The nanobody in this design run covers a mostly helical surface on its target, a bacterial DUF7662 domain-containing protein. One helical stretch offers an alanine, a lysine and a tyrosine to pack against. A second carries acidic residues and leucines, then runs into a glycine, phenylalanine and alanine loop with accessible backbone.

Target sequence: MTGEYQALHKYLQDRFADRIVLTFGEIEDLLGFALPEAARMQPQWWGGADPPAPRSAQADAWALASRTATVNMASRSVVFERHSPLDARRAR

Starting nanobody: QVQLQESGGGLVQAGGSLRLSCAASGSAISESRSTWYRQAPGKQREWVATMLKSGFTIYASSVEGRFTLSRDNAKNTVYLQMNSLKPEDTAVYYCNLRVQGESYWGQGTQVTVSS

Predicted starting complex, target first:
């Protein structure tokens, strides 16, 4: 398989922190290739809308690590937050 | 100008160990992202492990705990230590270096794990 985004997925999966911030450059270092122009120009590329690539490409990298992505185009960075609002709070 | 020389592949019984080497010339390994991929016959190329420029390592779940990346900056070489080998680890292993946006590949080295 040519899982281009597997290294980003594994990185996000292995982190304990609830909130991870990575610059575009740091994401490219993890991936080993430049982000596509859509990622740099269109916030929806990060937000889980119909991505320009198959869903198992970029969106699965953070969604399968139980995180959402929020891009800041001005700072060229992405926040990957662990999402678990109600289920995580119900433990005791 | 960047050239990679892979070595260390071979035939080994299940449970055995091998150490793959990827010796680089024309660029410093300390300035690179190093990645090992593998490809079995009839399968897509699979990501195995990555070492970032900083030295931080990430492993695919299928090899984590069994494989270890390291580098020797003085010898300009990246190593993949493969322990507890399984028949499903049988593949051609490729070294990839990425330096300043340019990607370089080794020729591949065959690893065969017999049961």
């Amino acid at each position: 398989m040519t899982g281009e985004y597997q290294a980003l997925h594994k990185y996000l999966q292995d982190r304990f922190a609830d909130r991870i911030v990575l610059t575009f450059g740091e994401i490219e270092d993890l991936l080993g290739f430049a982000l596509p122009e859509a990622a740099r120009m269109q916030p929806q590329w990060w937000g889980g809308a119909d991505p320009p690539a198959p869903r198992s490409a970029q969106a699965d990298a953070w969604a399968l690590a139980s995180r959402t992505a929020t891009v800041n185009m001005a700072s060229r960075s992405v926040v990957f937050e662990r999402h678990s609002p109600l289920d995580a709070r119900r433990a005791r | 100008q960047v050239q990679l020389q892979e070595s260390g592949g071979g035939l080994v019984q299940a449970g055995g160990s091998l150490r793959l080497s990827c010796a680089a010339s024309g660029s410093a390994i300390s300035e690179s992202r190093s990645t090992w991929y593998r490809q079995a016959p009839g399968k897509q190329r699979e990501w195995v492990a990555t070492m970032l420029k900083s030295g931080f390592t990430i492993y695919a779940s299928s090899v984590e705990g069994r494989f270890t990346l390291s580098r020797d900056n003085a010898k300009n070489t990246v190593y993949l230590q493969m322990n507890s080998l399984k028949p499903e680890d049988t593949a051609v292993y490729y070294c990839n270096l990425r330096v300043q946006g340019e990607s370089y590949w080794g020729q591949g080295t065959q690893v065969t794990v017999s049961s």

All structures here are computed, and binding effects come from a model's score for the interface, not from measurement. Residues are numbered sequentially along each chain, without an antibody scheme, and every mutation is in the binder.

At the start, binder residues W47, F56 and I58 together cover the target's Q6, A7, K10 and Y11. Target K10 also forms a hydrogen bond with the backbone of binder Y59 and a salt bridge with binder E64. On the second stretch, binder L52 rests on target L30, while binder R33 and R98 hydrogen-bond to the target backbone from D29 through G32. This is the first working design.

## Step 1: Positions 58 and 103

With I58F in CDR2 and S103R in CDR3, the modelled interaction gets much weaker. I58 lies against target K10 and Y11, whereas S103 has no consistent partner. Both replacements add bulk, but the variant has no reliable placement on the target, so the contacts cannot show which is responsible.

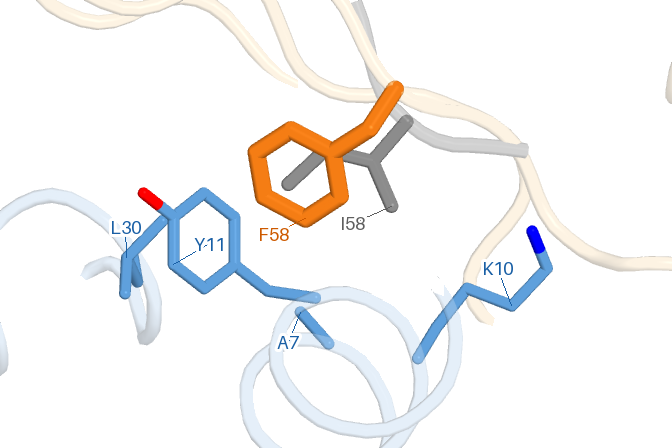
I58F beside target A7, K10, Y11 and L30, with the old side chain in gray, the new one in orange and the target's residues in blue. Each close-up shows one of several predicted models, with close polar atoms joined by dashes; the text counts only contacts that most of the models share.

## Step 2: Positions 58 and 59

The predicted effect of I58H with Y59F is strongly negative, and no dependable binding mode emerges. Y59 bonds to target K10 through its backbone, which phenylalanine retains. Suspicion therefore leans toward the histidine, a polar ring replacing hydrocarbon packing, though the pair does not isolate it.

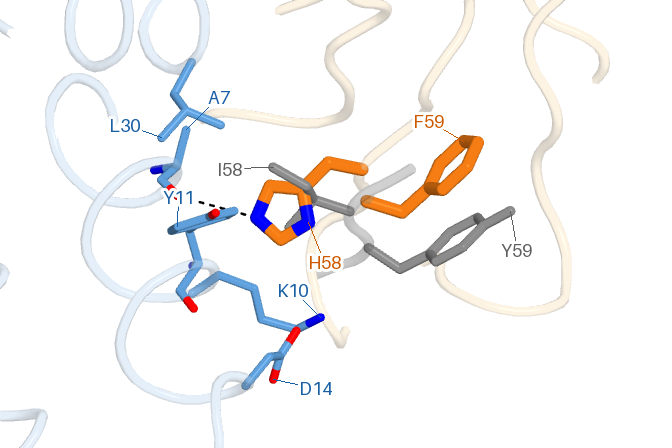
I58H and Y59F near target K10, Y11 and D14.

## Step 3: Positions 52 and 56

L52F and F56L together are far inferior by the score. In the working design, L52 meets target L30 and F56 meets target Y11. Swapping them preserves overall hydrophobicity yet leaves the docking uncertain, which suggests that shape matters in at least one of these spots.

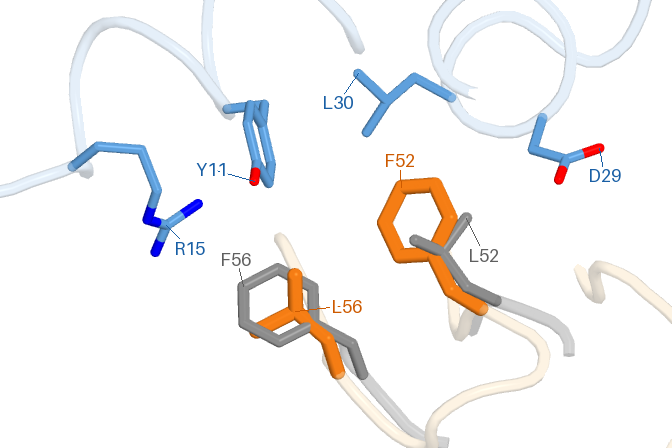
L52F and F56L with target Y11, R15, D29 and L30.

## Step 4: Positions 33 and 52

R33T in CDR1, paired with L52M, is predicted to stabilize the complex. Threonine gives up the arginine's hydrogen bonds to the backbone of target D29, L30 and L31 and simply rests on D29. Methionine keeps the contact with target L30 and also reaches Y11.

Elsewhere, binder F56 gains target D14 and R15, binder I58 gains A7, and binder Y59 loses its bond to K10. A shorter residue at 33 and a flexible one at 52 may let the surfaces settle together well enough to outweigh the lost bonds. Both mutations enter the working design.

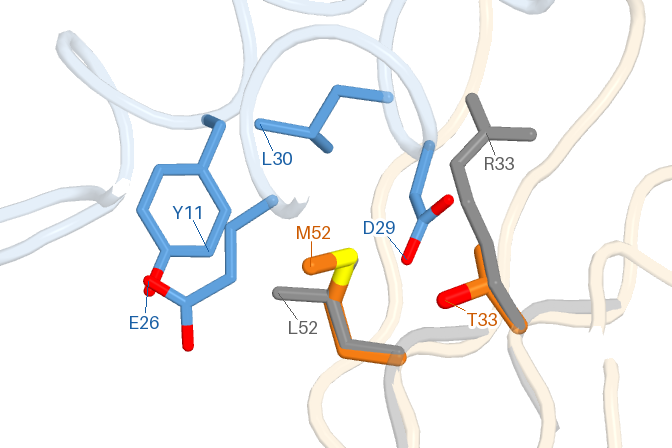
R33T and L52M near target Y11, D29 and L30, with the old binder laid onto the new pose.

## Step 5: Positions 52 and 58

Combining M52I with I58Y makes the modelled interaction much weaker. M52 spans target Y11 and L30, and I58 covers A7, K10 and Y11. Branching near the backbone at 52, or a long, hydroxyl-tipped ring at 58, could upset that fit, but the new complex is too uncertain to tell.

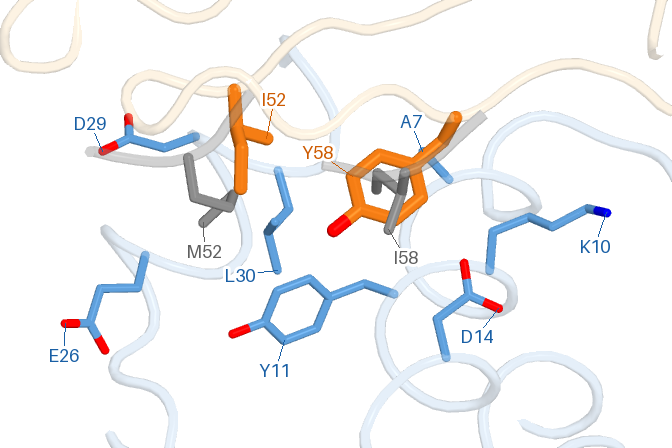
I58Y and M52I among target A7, K10, Y11 and L30.

## Step 6: Positions 58 and 98

I58A plus R98G is predicted to destabilize the complex severely. In the working design, R98 now forms a salt bridge with target D29, bonds to the backbone of E28 and touches G32. Removing that side chain while trimming I58 strips material from both ends of the interface, plausibly why no convincing arrangement remains.

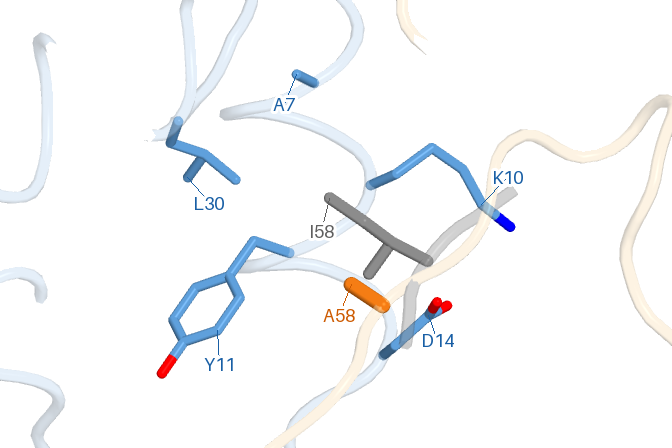
I58A facing target A7, K10 and Y11.

## Step 7: Positions 52 and 98

For M52L with R98Q, the predicted effect is strongly negative, and the model cannot place the binder with confidence. Leucine reached target L30 but not Y11 in the starting design. Glutamine can donate hydrogen bonds, but it lacks the charge for a salt bridge with target D29. Either difference could contribute.

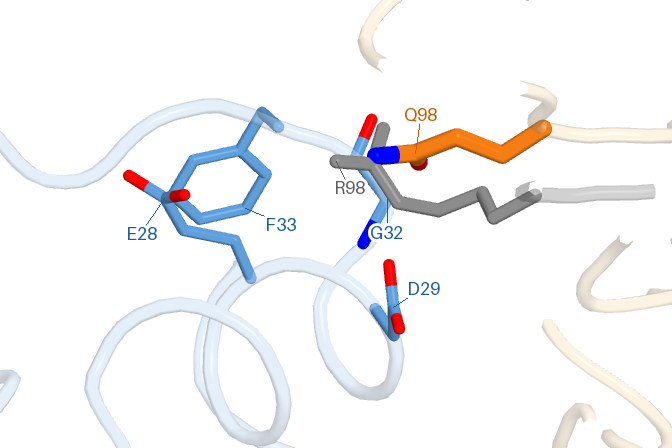
R98Q beside target E28, D29, G32 and F33.

## Step 8: Positions 33 and 58

The variant carrying T33W and I58P is far inferior by the score. Tryptophan puts a large ring where a small threonine meets target D29, and proline may distort the strand that faces A7, K10 and Y11. Without a trustworthy structure, both explanations remain inferences.

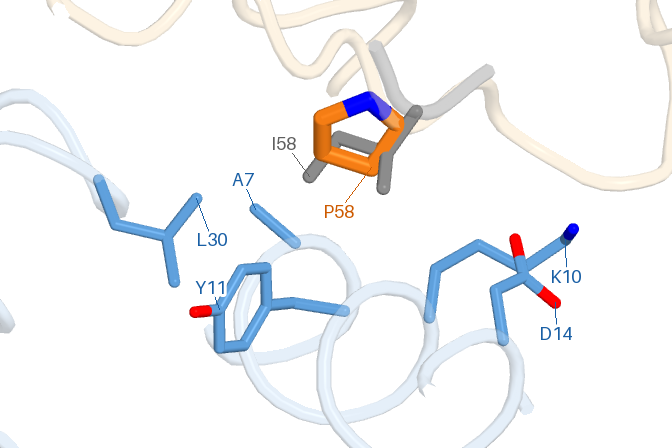
I58P opposite target A7, K10 and Y11.

## Step 9: Positions 33 and 98

T33R and R98P greatly weaken the modelled interaction, leaving no clear binding geometry. Proline cannot reproduce the bonds from R98 to target E28 and D29, and it constrains the CDR3 backbone. Restoring the original arginine at 33 does not rescue this combination.

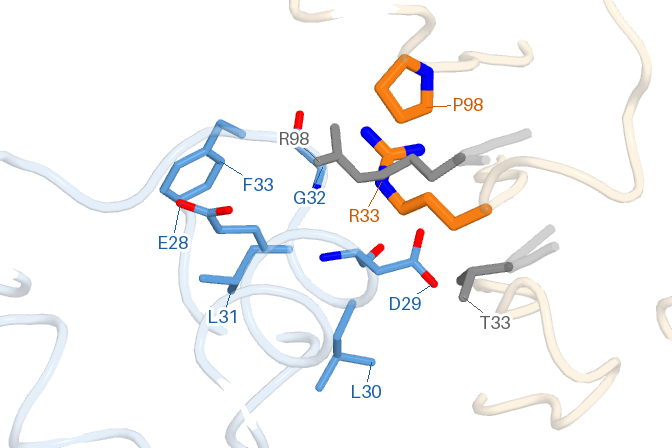
T33R and R98P along target residues E28 through F33.

## Step 10: Positions 33 and 98

T33P with R98S has a negative predicted effect. Proline still rests on target D29, but serine keeps only the G32 contact, losing the salt bridge and the bond to E28.

Binder M52 trades target Y11 for E26, and binder F56 leaves D14 and R15. New contacts from binder T50 to target L30 and from binder Y59 to K10 apparently fail to compensate. The working design is still that of step 4.

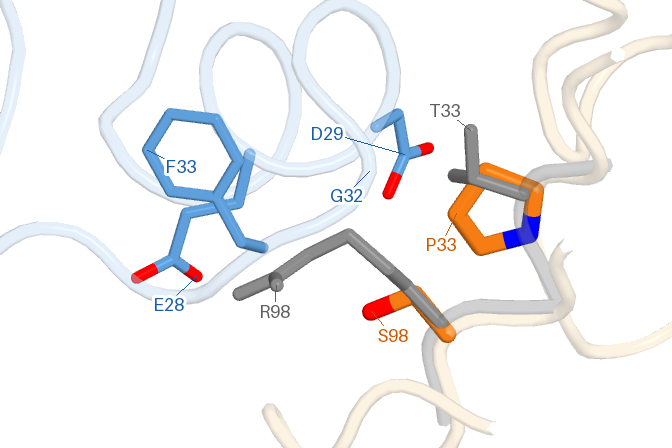
R98S and T33P near target E28, D29 and G32, with the old binder superposed on the new pose.

## Step 11: Positions 52 and 98

Introducing M52Y and R98Y is predicted to destabilize the complex greatly. Rigid rings replace both the flexible methionine on target Y11 and L30 and the arginine paired with D29. The binder's position becomes unreliable, so neither tyrosine can be judged separately.

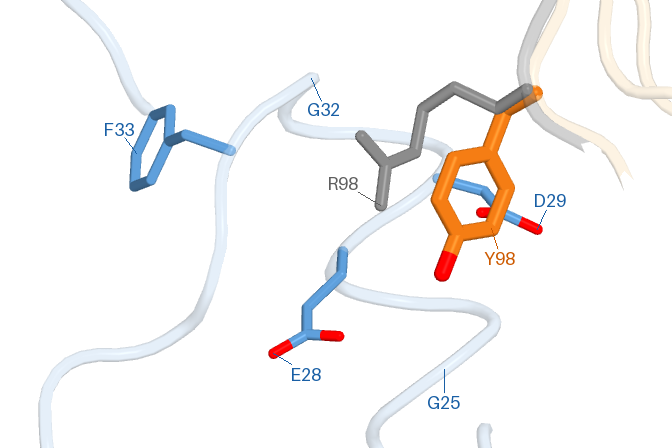
R98Y near target E28, D29, G32 and F33, with the variant laid onto the earlier design's pose.

## Step 12: Positions 58 and 98

With I58L and R98F, the modelled interaction gets stronger. Leucine keeps target A7, K10 and Y11 and adds L30, linking the two helical stretches. Phenylalanine surrenders the arginine's polar bonds and lies across target E28, G32, F33 and A34. Glycine leaves the backbone exposed, which probably suits a flat ring.

Binder T33 gains a hydrogen bond to the backbone of target D29 and a contact with G32. Binder M52 shifts from Y11 to D29, while F56 lets go of the target's D14 and R15. The two mutations share the credit and are carried forward.

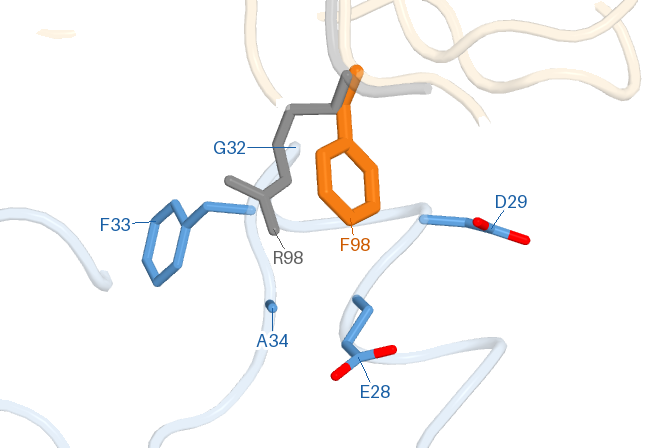
R98F against target E28, G32, F33 and A34, with the old binder laid onto the new pose.

## Step 13: Positions 53 and 58

K53E together with L58D is far inferior by the score, with no credible docking. K53 forms a salt bridge with target D29, so glutamate would turn attraction into repulsion. Aspartate at 58 would put a charge against target A7, Y11 and L30, where shedding its water is likely to be costly.

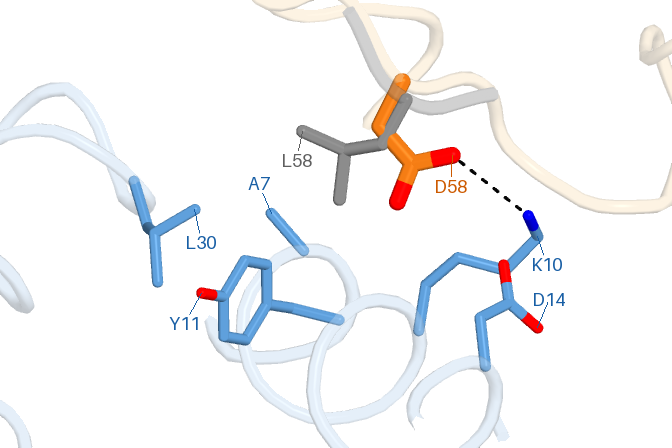
L58D amid target A7, K10, Y11 and L30.

## Step 14: Positions 56 and 103

F56H and S103R leave the modelled interaction essentially unchanged. Histidine loses the steady contact that F56 makes with target Y11. Arginine preserves the hydrogen bond that S103 now makes to the backbone of target G32 and adds packing against F33. A loss and a gain may cancel, or both may matter little. Neither mutation is kept.

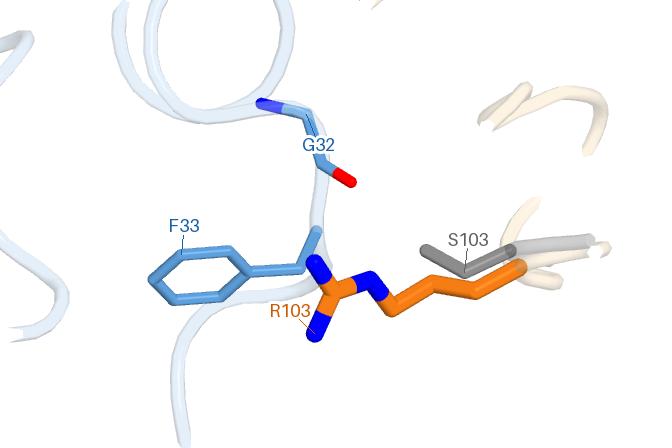
S103R next to target G32 and F33.

## Step 15: Positions 50 and 58

The predicted effect of T50K with L58N is strongly negative. T50 only grazes target A7 and L30, both of which L58 also contacts. A long, charged lysine and a polar asparagine probably suit this nonpolar patch poorly, although the model offers no firm structure to confirm it.

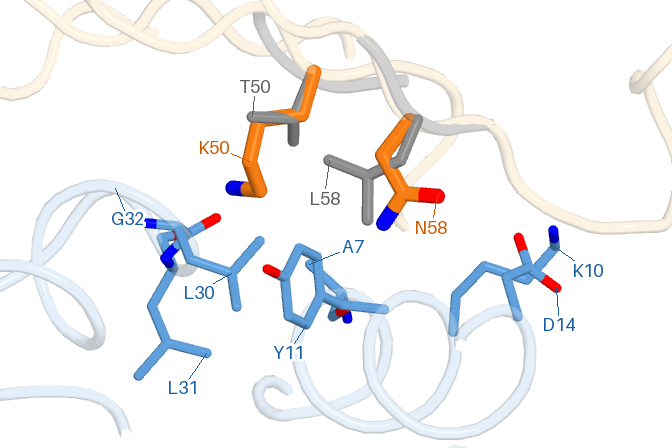
L58N and T50K near target A7, Y11 and L30, with the variant superposed on the earlier design's pose.

## Step 16: Positions 52 and 98

M52W and F98W are predicted to destabilize the complex substantially. W52 keeps target L30 and exchanges D29 for Y11. W98 retains all the phenylalanine's partners and adds a hydrogen bond to target D29, while binder Y37 bonds to the backbone of L31.

However, binder T33 loses its packing against target G32, as does binder K53 against D29. The larger rings may displace their neighbours, but the contacts alone do not explain so large a decline.

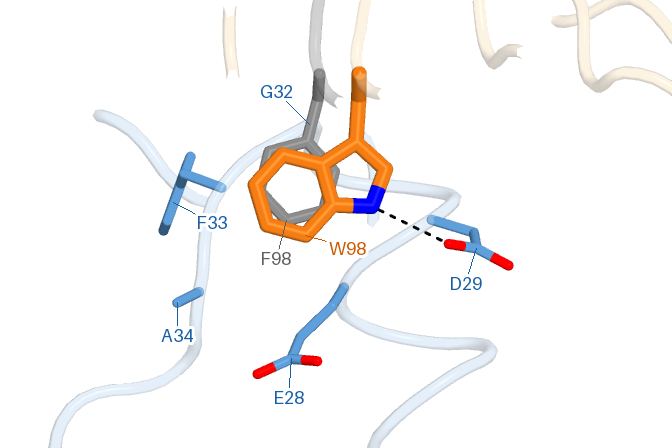
F98W with target E28, D29, G32, F33 and A34.

## Step 17: Positions 59 and 98

After Y59F and F98H, the modelled interaction is much weaker. Position 59 goes from a glancing contact to a backbone hydrogen bond with target K10, and histidine bonds to the backbone of G32. Yet H98 no longer covers target E28 or A34, and binder K53 loses its packing against D29. Broad coverage of the loop may be worth more than the added bonds.

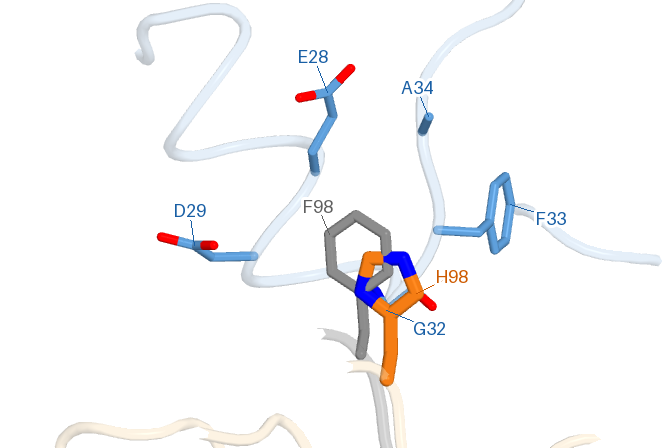
F98H alongside target E28, G32, F33 and A34.

## Step 18: Positions 98 and 103

F98L paired with S103D is far inferior by the score. Leucine holds target E28, G32 and F33 but misses A34. Aspartate loses the serine's hydrogen bond to G32 and brings negative charge toward an already acidic region. A new bond from binder Y37 to the backbone of target L31 seems insufficient to offset these changes.

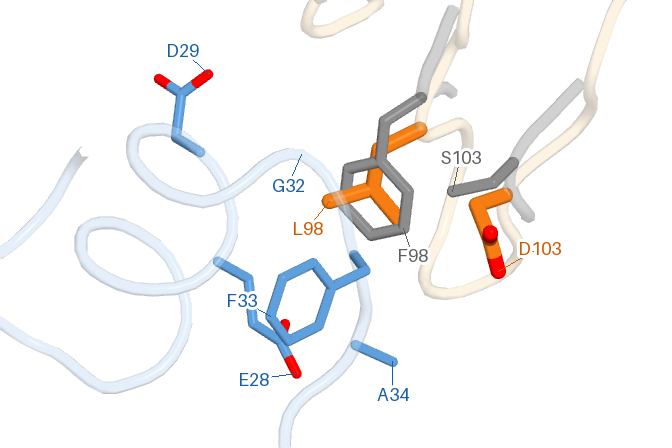
F98L and S103D near target E28, G32, F33 and A34.

## Step 19: Positions 58 and 103

L58F with S103N has a positive predicted effect, and both join the working design. The partners stay the same: F58 covers target A7, K10, Y11 and L30, and N103 bonds to the backbone of G32. The ring may fill its space more completely, but the contacts do not settle the cause. Phenylalanine at 58 was also part of the large loss in step 1, so its value may depend on the surrounding residues.

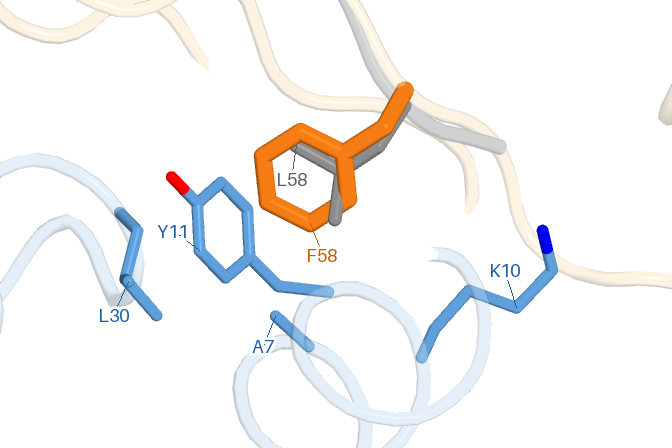
L58F against target A7, K10, Y11 and L30.

## What the predictions favor

The best design overall is that of step 19. It carries R33T, L52M, I58F, R98F and S103N, is far superior to the start by the score, and has a confidently predicted interface.

Final nanobody: QVQLQESGGGLVQAGGSLRLSCAASGSAISESTSTWYRQAPGKQREWVATMMKSGFTFYASSVEGRFTLSRDNAKNTVYLQMNSLKPEDTAVYYCNLFVQGENYWGQGTQVTVSS

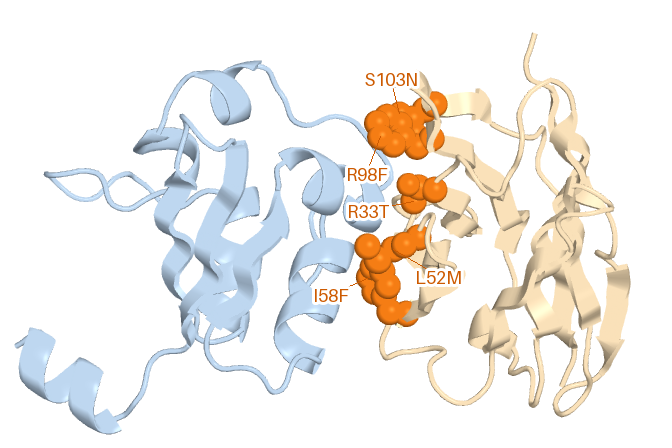
The whole final complex, with the target in pale blue, the binder in pale orange and the side chains that differ from the start as orange spheres.

The predictions favor two hydrophobic anchors on the binder. Position 58 takes leucine or, in the final setting, phenylalanine against target A7, K10, Y11 and L30. Position 98 does best with phenylalanine spread over target E28 and the loop from G32 to A34. Between them, a small threonine at 33, a flexible methionine at 52 and lysine at 53 gather around target D29, with the methionine also covering L30.

At the edges, a hydrogen-bond donor at binder position 103 suits the backbone of target G32. Binder W47, F56, Y59 and E64 continue to hold the helix around target K10 and Y11, though W47 and E64 are never varied.

Because the mutations come in pairs, the warnings apply most firmly to combinations. The predictions disfavor those that put polar, charged, very small or proline residues at 58, aromatic rings at 52, acids at 53 or 103, or tryptophan, histidine or leucine in place of F98. On this surface, they favor well-fitted nonpolar packing over extra hydrogen bonds gained at its expense.